# Designing a minibinder for a Caulobacter GreA/GreB domain protein

The target is a transcription elongation factor GreA/GreB C-terminal domain-containing protein from an unclassified Caulobacter.

Target sequence: MTERPPLHLAEADFDALSVLVGDHPSTDAPGPALLAEELARAKVVAEADLPVGAVRLGSEVAYFDSRSKMIRRVVLVPPAEADLTARRVSVLTPVGAALIGLSAGDAFCDDSGRELRVIEVVAPGALV

Starting binder: SREDMEELFEAFIELVAELQRDGRGARRLIEEFVERFARRFGRSRSEIRRRLREFTDDLVDEAGLPEEMARRLRELLRAR

The two are predicted to dock like this:
């Protein structure tokens, strides 16, 4: 039984993600279901209190996937902005939902033992 | 090698994006893709197909590849 720190979300991000989950009911889809669970447990904080390097909507994330043994780099976006070849990944996919609210060095582990470990996070709009 | 697998994954993403836009001739395009990378990496076509089926599962989880497309790709990537 591994204890994990609470996931931290800025209030605006919590609100935006809550709308997205509500717009995409999760009867059959694991991504929305996971995101709903994470929102229920999230620690909502002021922007100034958000941990440095927290994964947010718009973050560019490099992560290691223990299943593929590969490092992938993606930008987390709302579903309407998803783009396969631009590596823009919806927060409503299983990977997108798993990464939201983590920080560099954190990992998500699913029931099968697959680990997604955050290596690097670039904040939204940083010097772009 | 890891570099080979990264190259294969990136090329596969482009192929899948093209098939989503125009799926005509998908079997032939996939066969040509598999042959090309099997030759490039010095590996069997069967091994390349297996790896691409694994990548298809990754794209479902990472890119929200529609399940209908995923099932089609898995079928086209089976050994014949």
């Amino acid at each position: 039984m591994t204890e994990r720190p609470p996931l931290h979300l800025a209030e605006a991000d919590f609100d935006a993600l809550s709308v997205l989950v509500g717009d995409h009911p999760s009867t059959d889809a694991p991504g929305p279901a996971l995101l709903a669970e994470e929102l229920a447990r999230a620690k909502v904080v002021a922007e100034a209190d958000l941990p440095v390097g927290a994964v947010r909507l718009g973050s560019e994330v490099a992560y290691f996937d223990s299943r593929s043994k590969m490092i992938r780099r993606v930008v987390l976006v709302p579903p309407a902005e998803a783009d396969l070849t631009a590596r823009r990944v919806s927060v409503l996919t299983p990977v997108g939902a798993a990464l939201i609210g983590l920080s560099a060095g954190d990992a998500f582990c699913d029931d099968s033992g697959r680990e997604l470990r955050v290596i690097e996070v670039v904040a939204p709009g940083a010097l772009v | 090698s890891r570099e080979d697998m990264e190259e294969l994954f990136e090329a596969f993403i482009e192929l899948v994006a093209e098939l989503q836009r125009d799926g005509r001739g998908a079997r032939r395009l996939i066969e040509e893709f598999v042959e090309r990378f099997a030759r490039r990496f010095g590996r069997s076509r069967s091994e390349i197909r297996r790896r691409l089926r694994e990548f298809t599962d990754d794209l479902v989880d990472e890119a929200g590849l529609p399940e209908e497309m995923a099932r089609r790709l898995r079928e086209l990537l089976r050994a014949r």

All structures and binding effects described here are computed predictions, and none is an experimental finding.

## Helices 1 and 3 against the target

Q: Is the F9L+E62G variant predicted to lose affinity for the target?

A: No, predicted affinity is about the same, so the starting design remains the baseline. In helix 1, F9 packs against target M70 and R72, while leucine reaches only M70. In helix 3, E62 hydrogen-bonds to target Y63, pairs with R72 and rests on V95. Glycine gives these up, and binder D58 also loses its salt bridge to R72. However, G62 gains a backbone hydrogen bond to R72 and removes a negative charge near target D65, which may offset the losses.

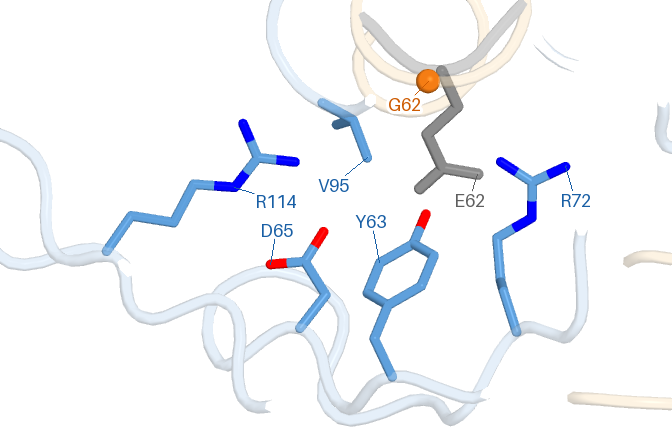
Binder E62G near target Y63, D65, R72 and V95, with the old side chain gray, the new one orange and target residues blue. The close-ups each come from a single predicted structure, whose polar contacts are dashed; some don't hold up in repeat predictions, and the text doesn't count them.

Q: Does V60Y+D61M impair modelled binding?

A: Yes, modelled binding is impaired, and the baseline stays. In helix 3, D61 forms salt bridges with target R67 and R114 and hydrogen bonds with the backbone at T93 and V95. Methionine merely brushes target P94, and Y60 loses the valine's faint contact with that proline. Binder E62 picks up both arginines, but helix 1 loses packing on target L84. Removing the aspartate is the likelier cause, though it is not tested alone.

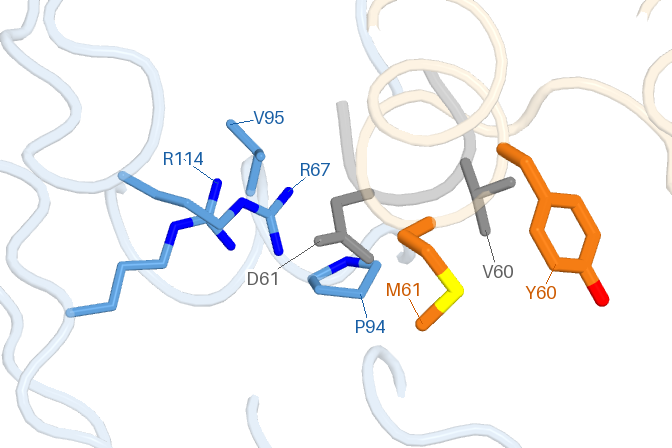
Binder V60Y+D61M with target R67, P94, V95 and R114.

Q: Would you expect R2A+E54Q to push affinity up or down?

A: Up, in the prediction, and this variant becomes the baseline. Position 2 has no steady target contact before or after. In helix 3, E54 has none either, but Q54 packs against target R67, while binder V16 eases off L84. A neutral amide may sit well near an already acidic stretch of the binder, although the two mutations share the credit.

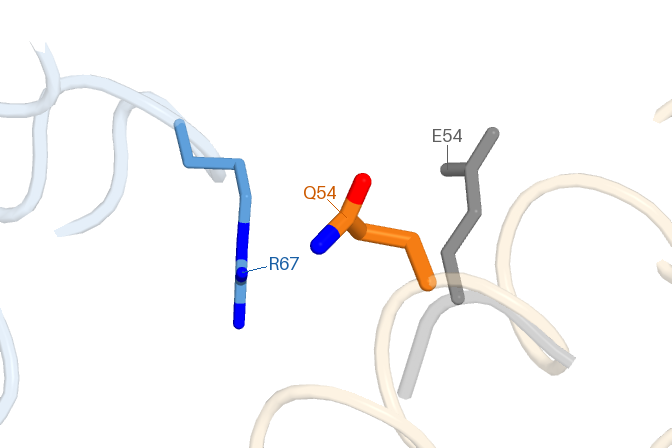
Binder E54Q beside target R67.

## The surface around target S68, M70 and R72

Q: Could F9K+D58K cost the binder some of its predicted grip?

A: Yes, the predicted grip loosens sharply, and the variant cannot be placed on the target with confidence. In the baseline, which stands, F9 lies against target R72 and D58 forms salt bridges with R67 and R72. Two lysines would bring positive charge to these arginines, so repulsion is a plausible explanation.

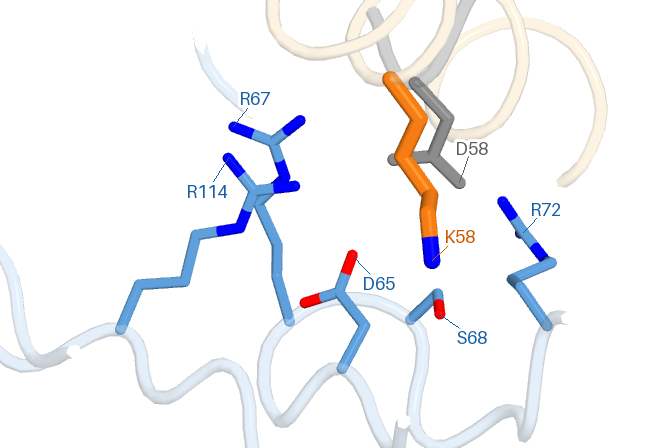
Binder D58K, laid onto the baseline's pose, with target D65, R67, R72 and R114.

Q: Will V16I+E62F let the binder engage the target more strongly in the model?

A: No, modelled engagement is far weaker, and neither mutation is kept. I16 loses the valine's light touch on target L84. F62 packs against target V89 and V95, but cannot replace the glutamate's bonds to Y63 and R72. A bulky ring may fit this partly polar site poorly, even though it finds hydrophobic neighbours.

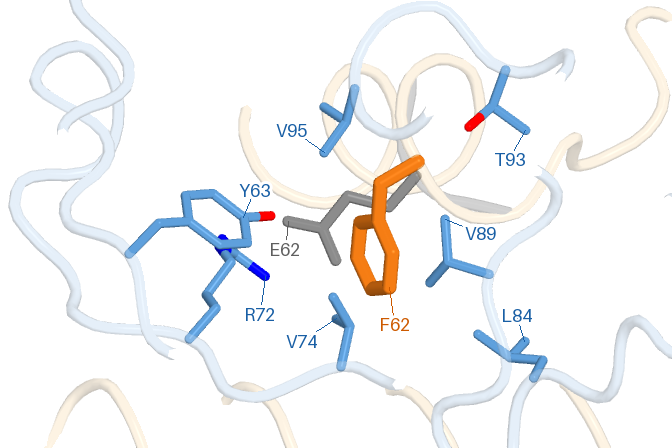
Binder E62F among target Y63, R72, V89 and V95.

Q: Does the Q54M+E62D variant lose computed affinity?

A: Yes, much computed affinity is lost, so the baseline holds. M54 packs on target S68, whereas Q54 packs on R67. D62 retains the glutamate's contacts with target Y63, R72 and V95 and adds a salt bridge to R114. The contacts do not explain so large a drop, and either mutation could be responsible.

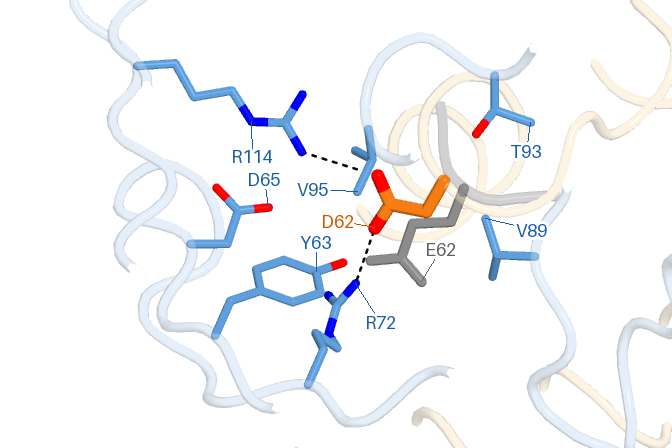
Binder E62D with target Y63, D65, R72, V95 and R114.

Q: Is E6R+F55I expected to impair binding?

A: Yes, predicted binding is weaker, and the pair is dropped. In helix 1, R6 packs on target M70, which E6 only grazes. In helix 3, however, isoleucine loses the packing of F55 on that methionine. Binder R51 also loses its hydrogen bond to the backbone of target S68. Aromatic rings pair well with methionine, and the shorter, branched isoleucine may simply fall short.

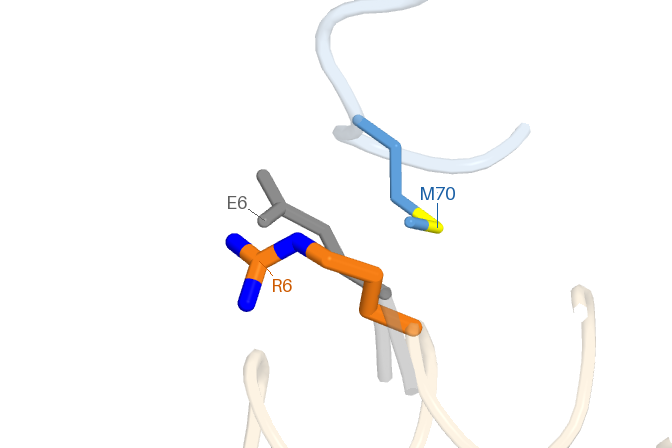
Binder E6R next to target M70.

Q: What is your guess for R51K+L59Q: does predicted affinity go up or down?

A: Far down, with no reliable predicted placement, and the baseline is unchanged. Both positions lie in helix 3, where R51 hydrogen-bonds to the backbone of target S68 and L59 just reaches L84. Lysine keeps the charge but has less reach and fewer hydrogen-bond donors. Glutamine puts a polar group where leucine may support the binder's own core. Either could contribute.

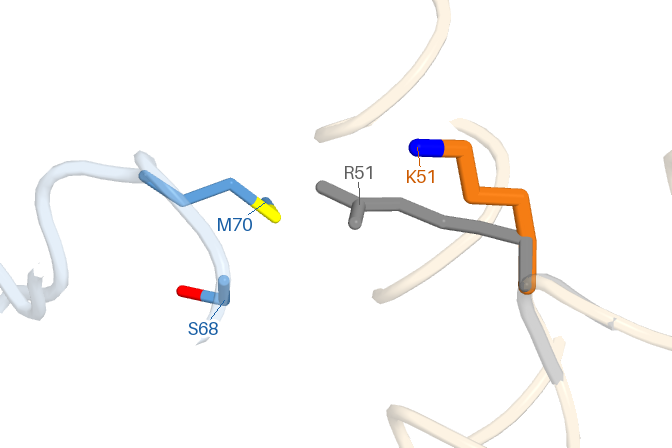
Binder R51K, laid onto the baseline's pose, near target S68 and M70.

## Helix 3 and the patch near target R87 and V95

Q: Could A63S loosen the binder's modelled grip?

A: No, the modelled grip tightens, and A63S joins the baseline. Alanine at this helix 3 position only skims target L84 and T93, while the serine hydroxyl hydrogen-bonds to R87. Next door, binder E62 gains packing on target V74 and V89 and a backbone hydrogen bond to T93. It also moves away from the like charge of D65 and now pairs with R87. This single mutation earns the credit, probably by adding a bond and helping its neighbour settle.

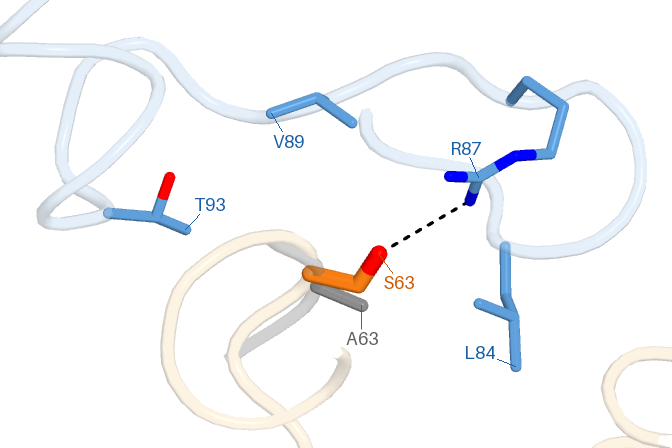
Binder A63S with target L84, R87, V89 and T93.

Q: Will R51E+D57N give stronger predicted engagement?

A: No, predicted engagement is far weaker, the binding position becomes uncertain, and the baseline stays. At this stage, binder R51 makes only glancing contact with target S68 and M70, as does D57 with R67. Such light contacts do not explain the loss. Reversing one charge and removing another might disturb helix 3 or its electrostatic match to the target.

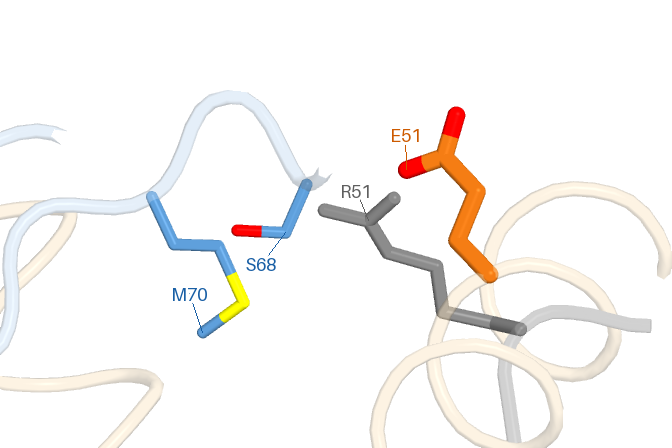
Binder R51E near target S68 and M70.

Q: Does the E62M variant lose affinity in the prediction?

A: Yes, predicted affinity falls, so glutamate stays. E62 hydrogen-bonds to target Y63 and T93, pairs with R87 and packs on V74, V89 and V95. Methionine packs on target R72, L84 and V95 but makes none of those polar bonds, and binder E10 takes over the R87 salt bridge. With only one mutation involved, the result suggests that hydrophobic packing cannot stand in for the glutamate's network.

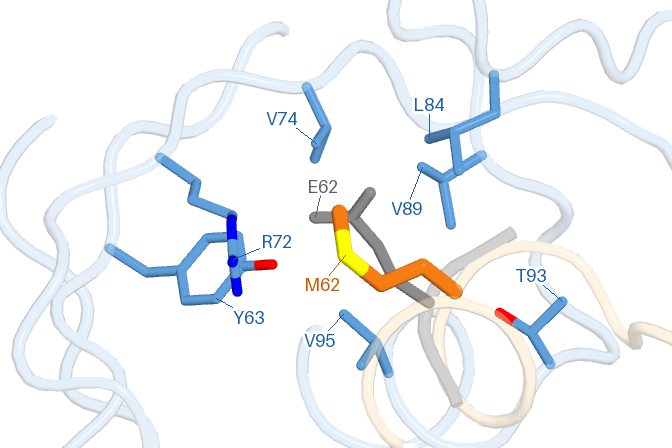
Binder E62M among target Y63, R72, L84, T93 and V95.

Q: Does D57G+E62A impair computed binding?

A: Yes, computed binding is severely impaired, and the variant is set aside. Position 57 stays in marginal contact with target R67. A62 keeps only the packing on V95, and binder D58 loses its salt bridge to R72. Trimming position 62 may not be the whole story, since glycine was tolerated there in an earlier background. G57 could also destabilize helix 3.

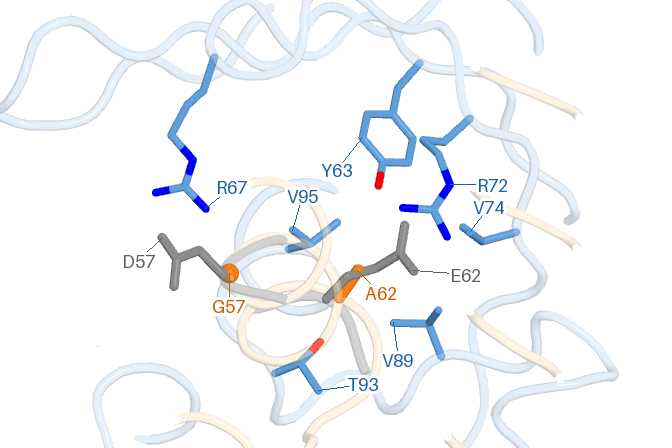
Binder D57G+E62A with target Y63, R67, R72, V89 and V95.

## Contacts from target M70 across to V95

Q: Which way do you think F9W+E10D moves predicted affinity?

A: Neither direction, it seems, so the baseline is retained. W9 packs on target M70 and R72 just as F9 does, suggesting room for a larger ring. D10 forms a salt bridge with target R87, where E10 has no steady contact. That arginine already has binder E62 and S63 as partners, so another may add little.

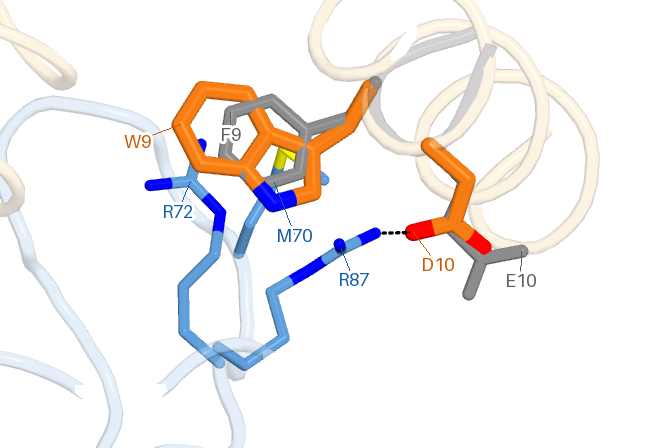
Binder F9W+E10D with target M70, R72 and R87.

Q: Could A17G+F55W cost the binder some grip in the model?

A: Yes, the modelled grip loosens, and neither mutation is carried forward. Position 17 in helix 1 barely reaches target L84 and T85 with either residue. W55 only brushes target S68 and M70, losing the phenylalanine's packing on M70. As with isoleucine, this hints that shape matters at position 55, although G17 may also weaken its helix.

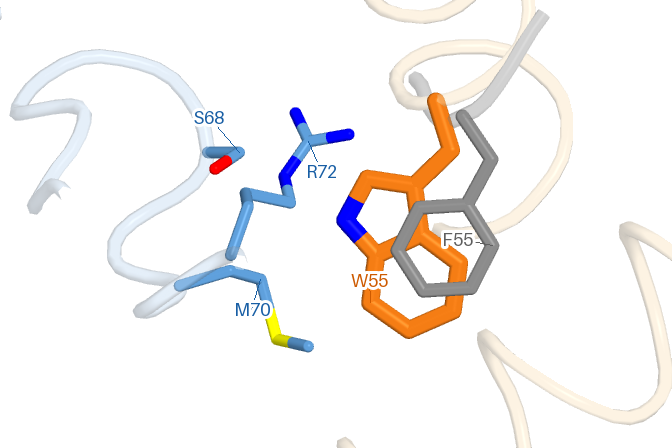
Binder F55W near target S68, M70 and R72.

Q: Is E6R+F9L expected to make the binder engage more strongly?

A: No, about as strongly in the prediction, and the baseline stands. Like the glutamate, R6 only grazes target M70. L9 preserves the packing on M70 and R72, although binder D58 loses its salt bridge to R72. Position 9 seems to accept several hydrophobic side chains. Tolerance of E6R here also points toward F55I as the cause of the earlier E6R+F55I loss.

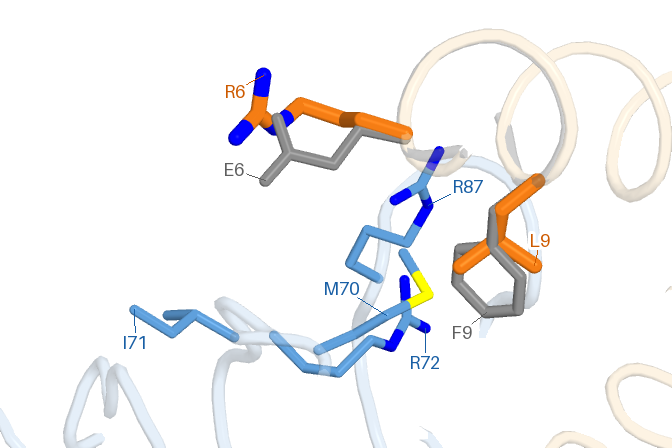
Binder E6R+F9L with target M70, I71, R72 and R87.

Q: Does the D61H+E62A variant lose modelled affinity?

A: Yes, modelled affinity drops steeply, no dependable binding position emerges, and the baseline is kept. The pair removes two adjacent acids: D61, which bridges to target R67 and R114, and E62, which bonds to Y63, R87 and T93. Neither histidine nor alanine supplies a negative charge, so helix 3 probably loses much of its attraction to this arginine-rich surface.

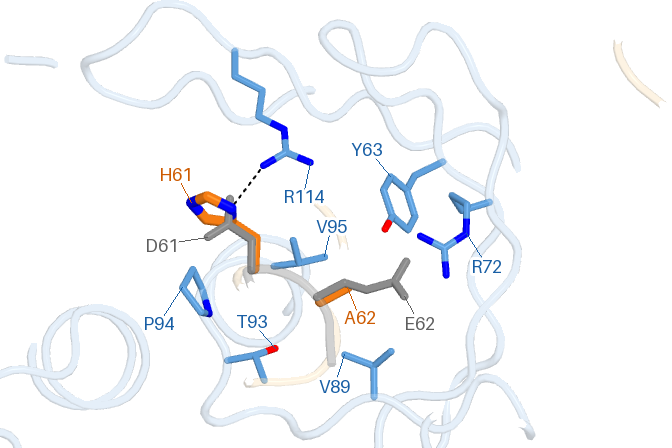
Binder D61H+E62A with target Y63, R72, T93, V95 and R114.

## Helices 1, 2 and 4 and the binder's tail

Q: Does E18R+I30V impair predicted binding?

A: No, it improves predicted binding and becomes the baseline. Neither position 18 in helix 1 nor position 30 in helix 2 contacts the target steadily, before or after, so contacts do not explain the gain. An effect on the binder's own fold is possible, but cannot be assigned to either mutation.

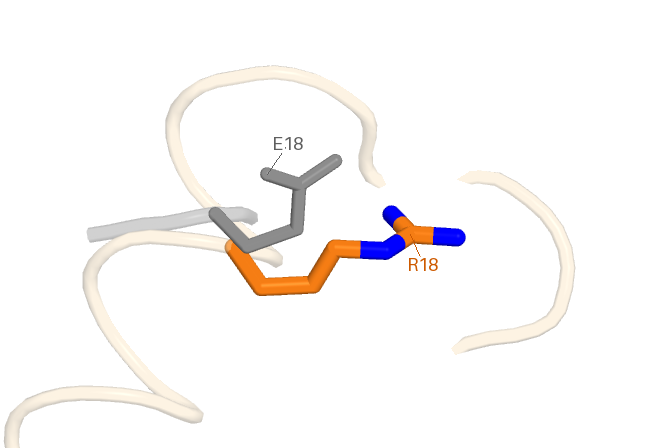
Binder E18R, with no target residue close enough to be drawn.

Q: Would you say F37M+A79S pushes computed affinity up or down?

A: Neither, it appears, and the baseline is unchanged. Position 37 in helix 2 and position 79 in the tail have no lasting target contact with their old or new side chains. Methionine keeps position 37 hydrophobic and serine keeps position 79 small, which may be why both are tolerated.

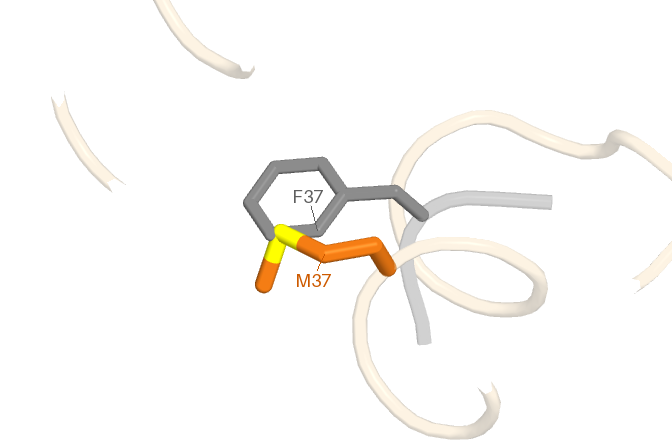
Binder F37M, with no target residue near enough to show.

Q: Could F37M+M69F cost the binder some of its predicted grip?

A: No, the predicted grip stays about as before, and the pair is not adopted. Neither binder position 37 nor position 69, in helix 4, makes steady contact with the target. Binder M5 loses its packing on target M70 with little apparent cost. Trading phenylalanine and methionine between these positions plausibly leaves the fold much the same.

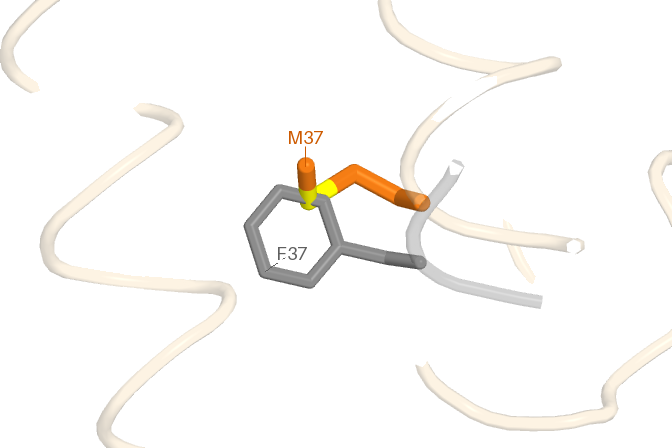
Binder F37M, shown without target residues because none lies nearby.

## What the predictions favor against this target

The best design carries R2A+E18R+I30V+E54Q+A63S. It is predicted to bind far better than the starting design, and its interface is modelled with confidence.

Final binder: SAEDMEELFEAFIELVARLQRDGRGARRLVEEFVERFARRFGRSRSEIRRRLRQFTDDLVDESGLPEEMARRLRELLRAR

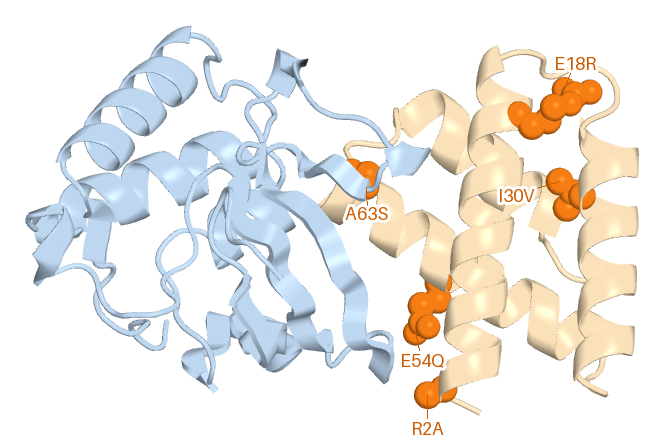
The whole final complex, with the target pale blue, the binder pale orange and side chains that differ from the start as orange spheres.

The predictions favor an acidic helix 3 facing the target's arginines. Binder D58 pairs with target R67 and R72, and D61 pairs with R67 and R114 while bonding to the backbone at T93 and V95. Glutamate suits position 62, linking target Y63 and R87 while packing on V89 and V95. Serine at 63, bonding to target R87, is the one gain traced to a single mutation. Q54 and the outlying A2, R18 and V30 are supported only as members of their pairs.

Hydrophobic side chains complete the predicted interface. Binder M5, F9 and F55 cover target M70, I13 lies on L84 and T85, and V16 meets L84. Position 9 tolerates leucine or tryptophan, whereas both variants that replace F55 fare worse. R51, which bonds to the backbone of target S68, is also worth retaining, though its replacements always come with a second mutation.

The predictions argue against placing lysines opposite the target's arginines, removing the acid at 61, or trading E62 for a hydrophobic side chain. They also counsel caution with L59, D57 and glycines within helices, since variants combining such changes with others lose predicted affinity even where little direct contact is at stake.